Mutating a minibinder against an HTH asnC-type domain-containing protein

A methionine on one of the target's helices offers a flexible, hydrophobic side chain beside a strand whose edge is open for pairing. This is the binding site on an HTH asnC-type domain-containing protein, and its partner here is an 86-residue minibinder. All structures and outcomes below are computed predictions, untested by experiment.

Target sequence: MPKNMDHFDQKILRALQNDASLSQRELADRVGLSQNACWRRVQALRERKVITGQTVRLDPERLGLGLTVFVMVRTRHHSREWLQKFRMIVMGIPNVIDFYRIAGDYDYMLKIMSEDMNAFDAIYQRIIEQIELDSITSYITMEAIASNRDLPVC

Starting design: SGNDLHVLVEVIGDIVYADINGPKFVMSLDEFSKLFKEYAEKYGPRLKAKMTVYSYSDAVNKFIDEQIKVAKKYGADLSVKQVWKN

The predicted pose of the binder on its target:
Amino acid sequence: MPKNMDHFDQKILRALQNDASLSQRELADRVGLSQNACWRRVQALRERKVITGQTVRLDPERLGLGLTVFVMVRTRHHSREWLQKFRMIVMGIPNVIDFYRIAGDYDYMLKIMSEDMNAFDAIYQRIIEQIELDSITSYITMEAIASNRDLPVC
Amino acid sequence: SGNDLHVLVEVIGDIVYADINGPKFVMSLDEFSKLFKEYAEKYGPRLKAKMTVYSYSDAVNKFIDEQIKVAKKYGADLSVKQVWKN
Repeated sequence: MPKNMDHFDQKILRALQNDASLSQRELADRVGLSQNACWRRVQALRERKVITGQTVRLDPERLGLGLTVFVMVRTRHHSREWLQKFRMIVMGIPNVIDFYRIAGDYDYMLKIMSEDMNAFDAIYQRIIEQIELDSITSYITMEAIASNRDLPVC
Repeated sequence: SGNDLHVLVEVIGDIVYADINGPKFVMSLDEFSKLFKEYAEKYGPRLKAKMTVYSYSDAVNKFIDEQIKVAKKYGADLSVKQVWKN
């Protein structure tokens, strides 16, 4: 059972992940609460940082971001200074949508979105020009079958 | 799988090294693009192509973009990875 959440809190979270544009009345009706009770629960979820914010979803294709590349990075450098520099370089590139330190044969994984291979190559060159890396292997995606799905709420 | 066409491709410089169900071929980017389109049309999802690219140029980047478009159009199973080593 999630910490300090009951069935109504779970319904609220599932409803808001599906459609955050619901009015207070619509949300309350959907979860089976009065407006005041629903509002209090939403505020508590915000105070506890279970709800961290509200944003909109965008279509990458309509923004001209038709290419997604998963970039695997290997480095021979394992110092804190190298990592701080690498983080700073990567975080300065808005096309890097996700950035993970991973275990296994590679050290880091980046998700990069761009218009095409030439735009991707420009991003790639910015990285390798600024920091020493052992290798980069880029996996070009053909299709986003599913991405950015709702988090499961038990 | 016995009826699939398997294509293993390495791109080094502007040269394509292709292994097509066993036999090996060397060709230009343009020559491969024509061949790939023909195979994608003929085999569709039964075309299994793996491309490893070691080159970074406008010509190669446009070549990759074109093969992706062709694969999507005809349903071919194309994977592309681009490798840089220091």

At the start, the binder's last strand pairs with the target from Asp134 to Ile140, while its second helix lies across target Met117 and Met142. Mutations are always in the binder, and residues numbered above 100 always belong to the target.

1. The first variant changes Ser57 to Leu, at a loop position that only grazes target Asn118. The mutation produces no net change in predicted binding, so the starting design stays. Leucine finds no lasting partner, and elsewhere binder Val83 gains packing on Thr137 while Asn61 loses its packing on Asn118.

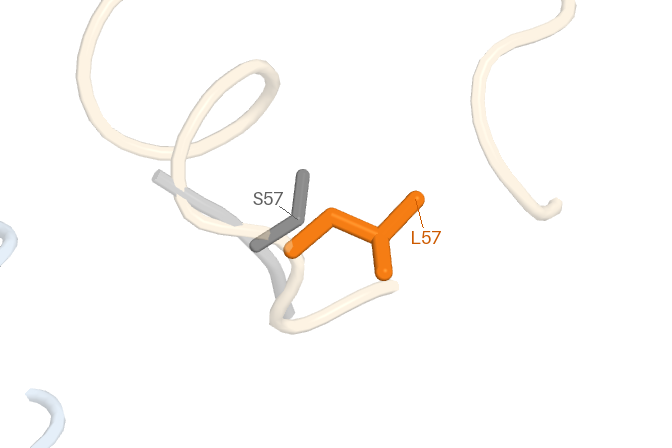
Ser57 to Leu, with the old side chain gray and the new one orange; target residues, blue in these close-ups, are too distant to appear here. In every panel, a dashed line is a polar contact in that particular model; the discussion ignores those that don't recur across predictions.

2. Trp84 to Phe alters a strand residue that lies against target Tyr124, Ile128, Leu133, Ser135 and Ile136 and pairs with the Ile136 backbone. Predicted affinity is compromised. The variant cannot be placed reliably on the target, perhaps because a single ring covers too little of this largely hydrophobic patch.

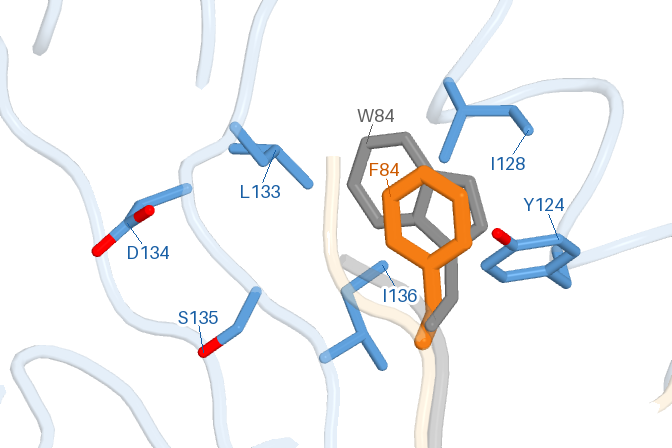
Trp84 to Phe, among target Tyr124, Ile128 and Leu133 through Ile136.

3. Asn21 to Asp, in a loop, comes with Val70 to Ile, in the second helix; neither original residue keeps contact with the target. This variant is expected to bind more weakly than the starting design. Its placement is uncertain, and the contacts explain neither the loss nor which mutation causes it.

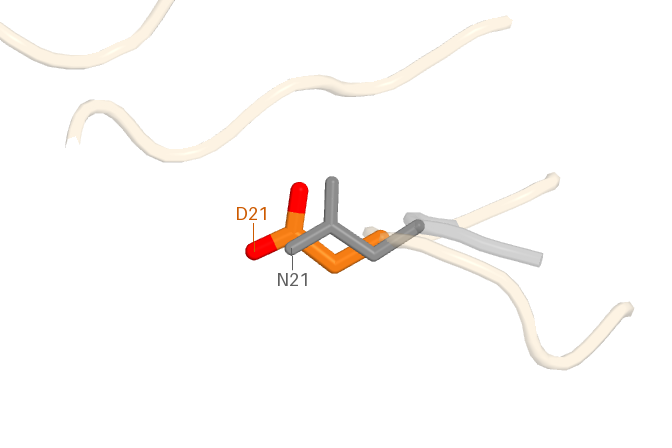
Asn21 to Asp, with no target residue near enough to draw.

4. Gln82 to Asn shortens a strand residue whose backbone hydrogen-bonds to that of target Ser138. The mutation produces a loss in predicted binding, and no dependable complex emerges. Asparagine could make the same backbone bond, so its shorter reach or lower strand propensity may be responsible.

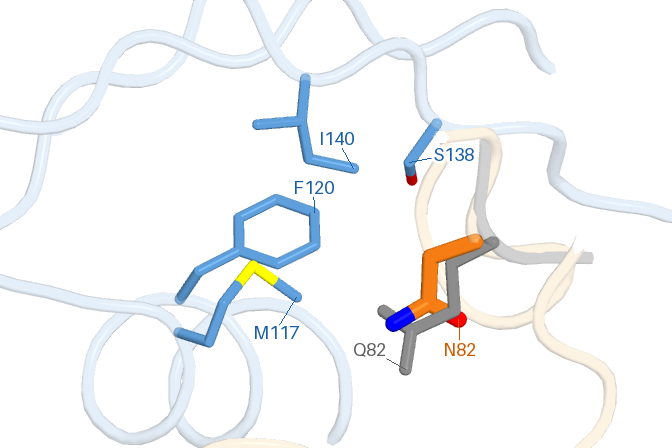
Gln82 to Asn, superposed on the earlier design's pose, near target Met117, Phe120, Ser138 and Ile140.

5. Tyr56 to Ala removes a loop's aromatic ring from against target Asp121 and Tyr124. Computed affinity falls. The bound arrangement is unclear, but a methyl group presumably cannot span the gap to the target helix.

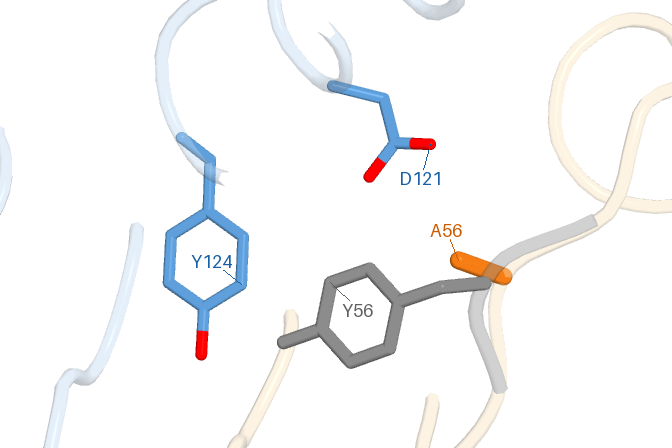
Tyr56 to Ala, beside target Asp121 and Tyr124.

6. Trp84 to Lys replaces the indole lying between target Tyr124, Ile128 and the neighbouring strand. This variant is predicted to bind more weakly than the starting design, and it has no reliable placement. A slender, charged side chain is probably a poor substitute for a broad ring on this surface.

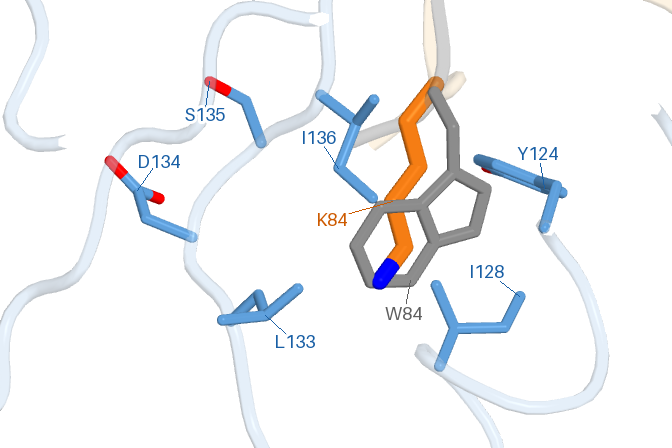
Trp84 to Lys, superposed on the earlier design's pose, with target Tyr124, Ile128 and Leu133 through Ile136.

7. Val80 to Met lengthens a strand residue that both rests on target Ile140 and pairs with its backbone. The mutation produces a large gain in predicted binding and is carried forward. Methionine keeps both interactions, and binder Ile64 now reaches Ile140 too. The longer, unbranched side chain may let strand and helix settle more snugly around that residue.

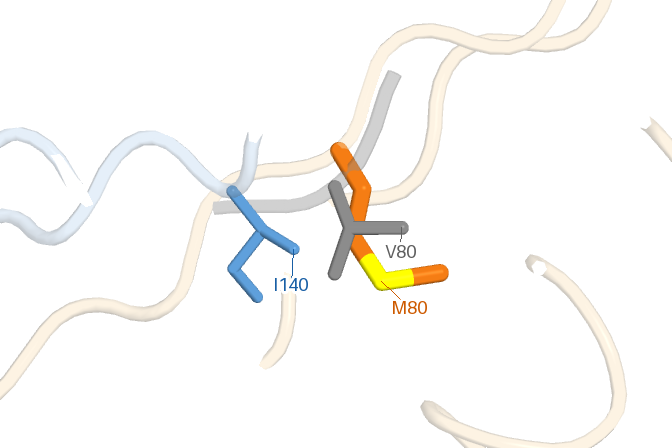
Val80 to Met, against target Ile140.

8. Lys81 to Glu reverses the charge of a strand residue lying on target Thr137 and Tyr139. Predicted affinity is roughly conserved, and the best design so far keeps its lysine. Glutamate holds on to Tyr139 but leaves Thr137, suggesting that neither that contact nor the positive charge matters much.

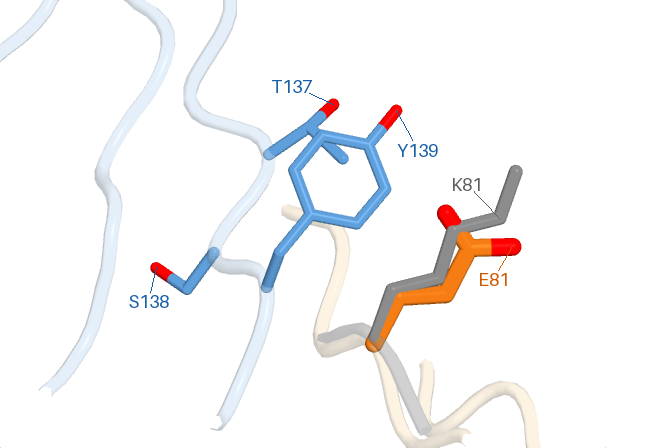
Lys81 to Glu, alongside target Thr137, Ser138 and Tyr139.

9. Trp84 to Tyr replaces a residue that, in the best design so far, hydrogen-bonds to target Tyr124 as well as covering the hydrophobic patch. This variant is expected to bind far more weakly. No trustworthy complex results; as with phenylalanine, the smaller ring probably cannot reproduce the indole's fit, even with a hydroxyl.

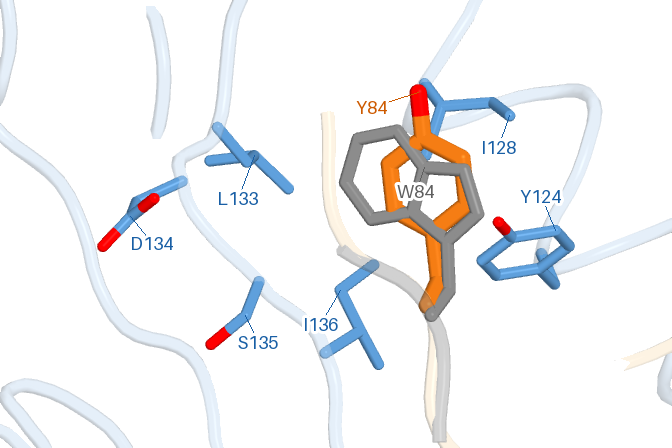
Trp84 to Tyr, facing target Tyr124, Ile128 and Leu133 through Ile136.

10. Asn86 to Tyr changes the last residue, which hydrogen-bonds to the backbones of target Leu133 and Asp134 and rests against Asp134. The mutation produces a large loss in predicted binding. Tyrosine spreads over Glu132, Leu133 and Asp134 and keeps the backbone pairing, but the bond to Leu133 disappears, as does the packing of binder Asn61 on Asn118 and Ile64 on Ile140. The added surface apparently cannot repay those losses.

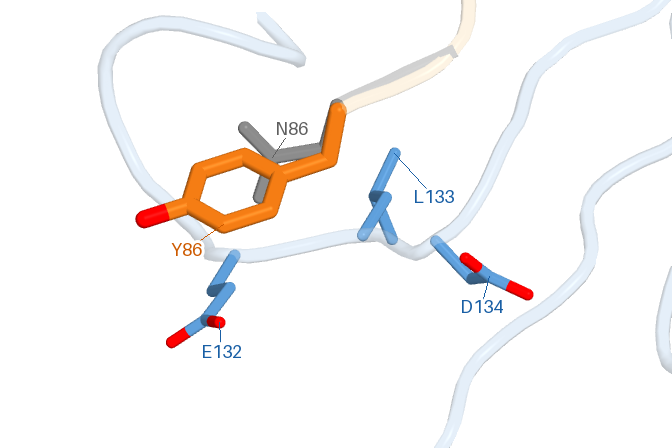
Asn86 to Tyr, next to target Glu132, Leu133 and Asp134.

11. Ile68 to Tyr enlarges a helix residue in contact with target Ile140 and Met142. Modelled affinity is severely compromised. The binder's position becomes uncertain, plausibly because the rigid ring crowds the place where its helix meets the target strand.

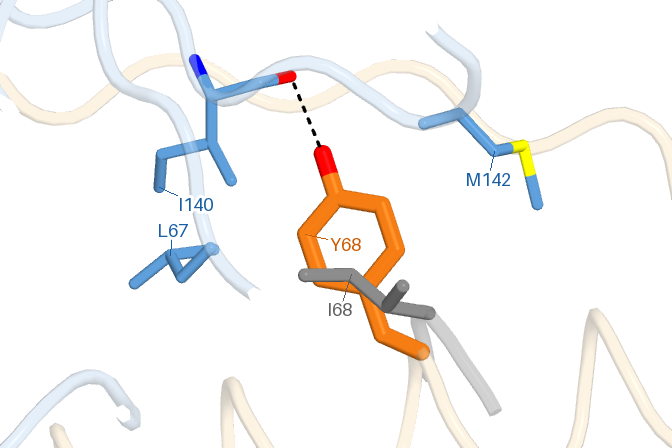
Ile68 to Tyr, near target Leu67, Ile140 and Met142.

12. Leu78 to Tyr and Trp84 to Glu come together, the leucine touching target Met142 and the tryptophan covering the Tyr124 patch. This variant is predicted to bind far more weakly than the best design so far, with no convincing bound arrangement. Putting a carboxylate on that patch is a likely cause, given the other Trp84 variants, but the two effects cannot be separated.

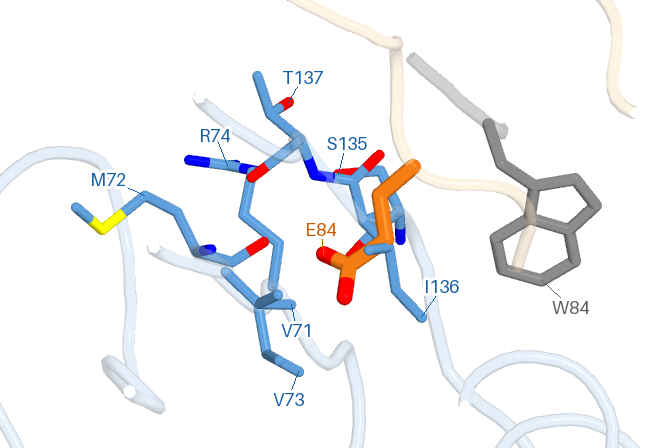
Trp84 to Glu, superposed on the earlier design's pose, with target Val71 through Arg74 and Ser135 through Thr137.

13. Ile68 to Met and Met80 to Ile swap two side chains that meet target Ile140, with Ile68 also touching Met142. The swap produces a large loss in computed binding and leaves the docking unresolved. Composition is unchanged, so shape at each position seems to matter, although neither mutation can be blamed alone.

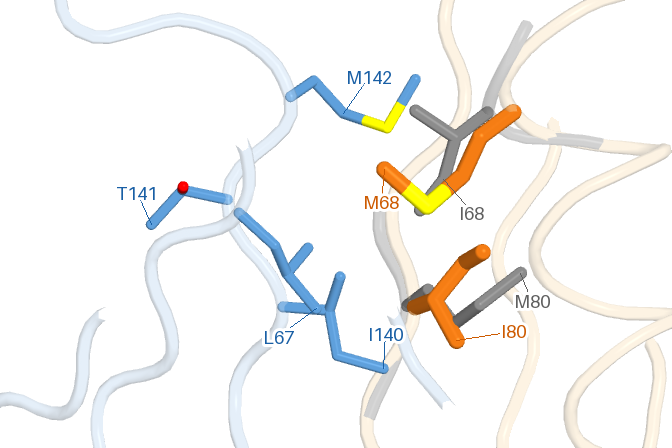
Ile68 to Met and Met80 to Ile, around target Leu67, Ile140, Thr141 and Met142.

14. Gln82 to Met puts a nonpolar side chain on the residue paired with target Ser138. Predicted affinity is improved, and Met82 joins Met80 in the best design so far. It keeps the backbone bond and reaches target Met117, a hydrophobic contact that probably explains the gain. Elsewhere, binder Tyr56 packs against Asp121, Asn61 trades its packing on Asn118 for a hydrogen bond to Asp121, and Ile64 leaves Ile140.

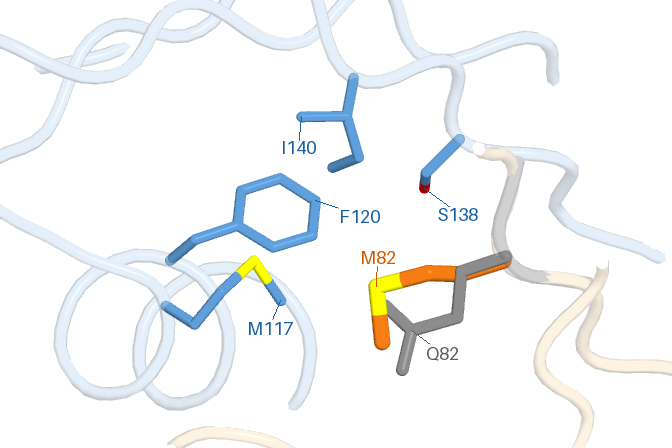
Gln82 to Met, with target Met117, Phe120, Ser138 and Ile140.

15. Val83 to His is combined with Asn86 to Tyr. The valine only brushes target Ile136 and Thr137, while the asparagine bonds to Leu133 and Asp134. This variant is expected to bind far more weakly, and it cannot be positioned with confidence. Tyr86 was costly alone and may be again; the histidine's share is unknown.

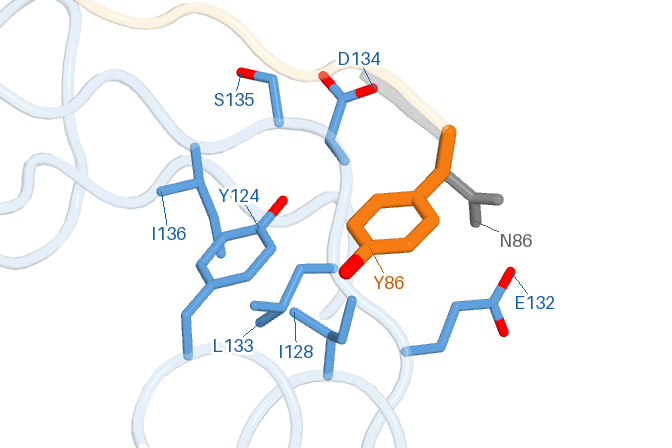
Asn86 to Tyr, with target Tyr124, Ile128 and Glu132 through Ile136.

16. Tyr56 to Phe removes the hydroxyl from the ring lying on target Asp121 and Tyr124. The mutation produces no net change in predicted binding, so tyrosine stays. Phenylalanine keeps those contacts and adds Met117 and Phe120. Taken with the alanine variant, this suggests that the ring matters and the hydroxyl is dispensable.

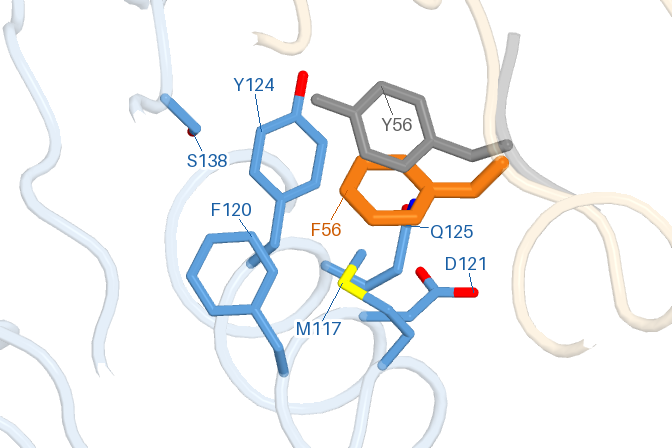
Tyr56 to Phe, among target residues including Met117, Phe120, Asp121 and Tyr124.

17. Ser33 to Ala, at a first-helix position without lasting target contact, accompanies Ile64 to Val, which trims a side chain resting on target Met117. Predicted affinity is improved, and both mutations are kept. Val64 still meets Met117, while binder Tyr56 gains Met117 and Phe120, and Met82 now packs against Ser138. Valine may allow closer seating and alanine may steady its helix, but neither is tested alone.

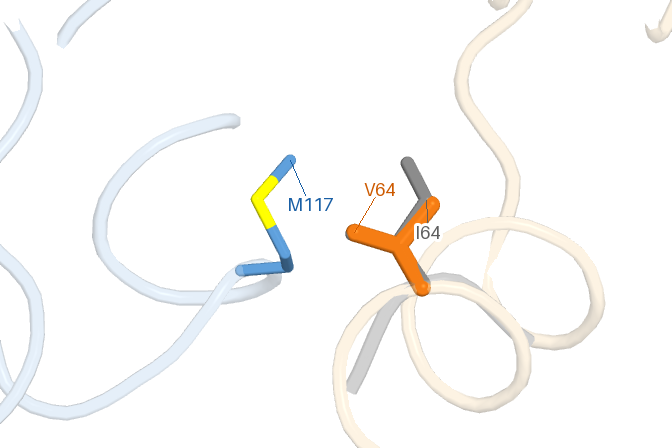
Ile64 to Val, against target Met117.

The best design overall carries Ser33 to Ala, Ile64 to Val, Val80 to Met and Gln82 to Met. It is predicted to bind far better than the starting design, with a confidently modelled interface.

Final design: SGNDLHVLVEVIGDIVYADINGPKFVMSLDEFAKLFKEYAEKYGPRLKAKMTVYSYSDAVNKFVDEQIKVAKKYGADLSMKMVWKN

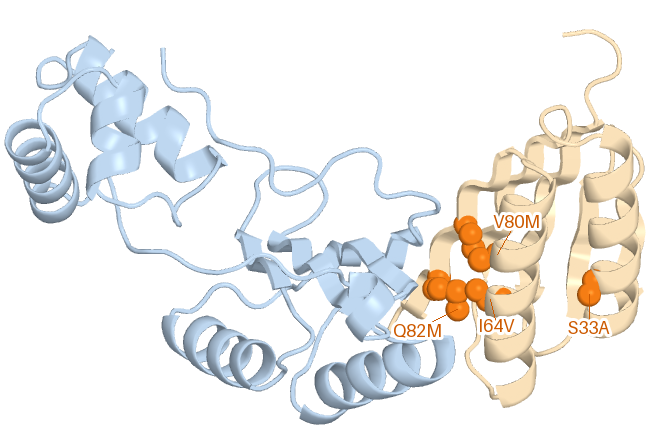
The final complex, with the target pale blue, the binder pale orange and the side chains that differ from the start as orange spheres.

For this target, the predictions favor a binder strand that pairs with Ile140, Ser138, Ile136 and Asp134 through positions 80, 82, 84 and 86. They favor methionine at 80 and 82, against target Ile140 and Met117, tryptophan at 84 on the Tyr124 patch, and asparagine at 86 to bond with the Leu133 backbone. Around that strand, the best design has an aromatic ring at 56 and aliphatic side chains at 64, 68 and 78, covering target Met117, Ile140 and Met142. Binder positions 57 and 81 tolerate the changes tried. The predictions argue against replacing Trp84, removing the ring at 56, shortening 82 to asparagine, swapping the residues at 68 and 80, or putting tyrosine at 68 or 86.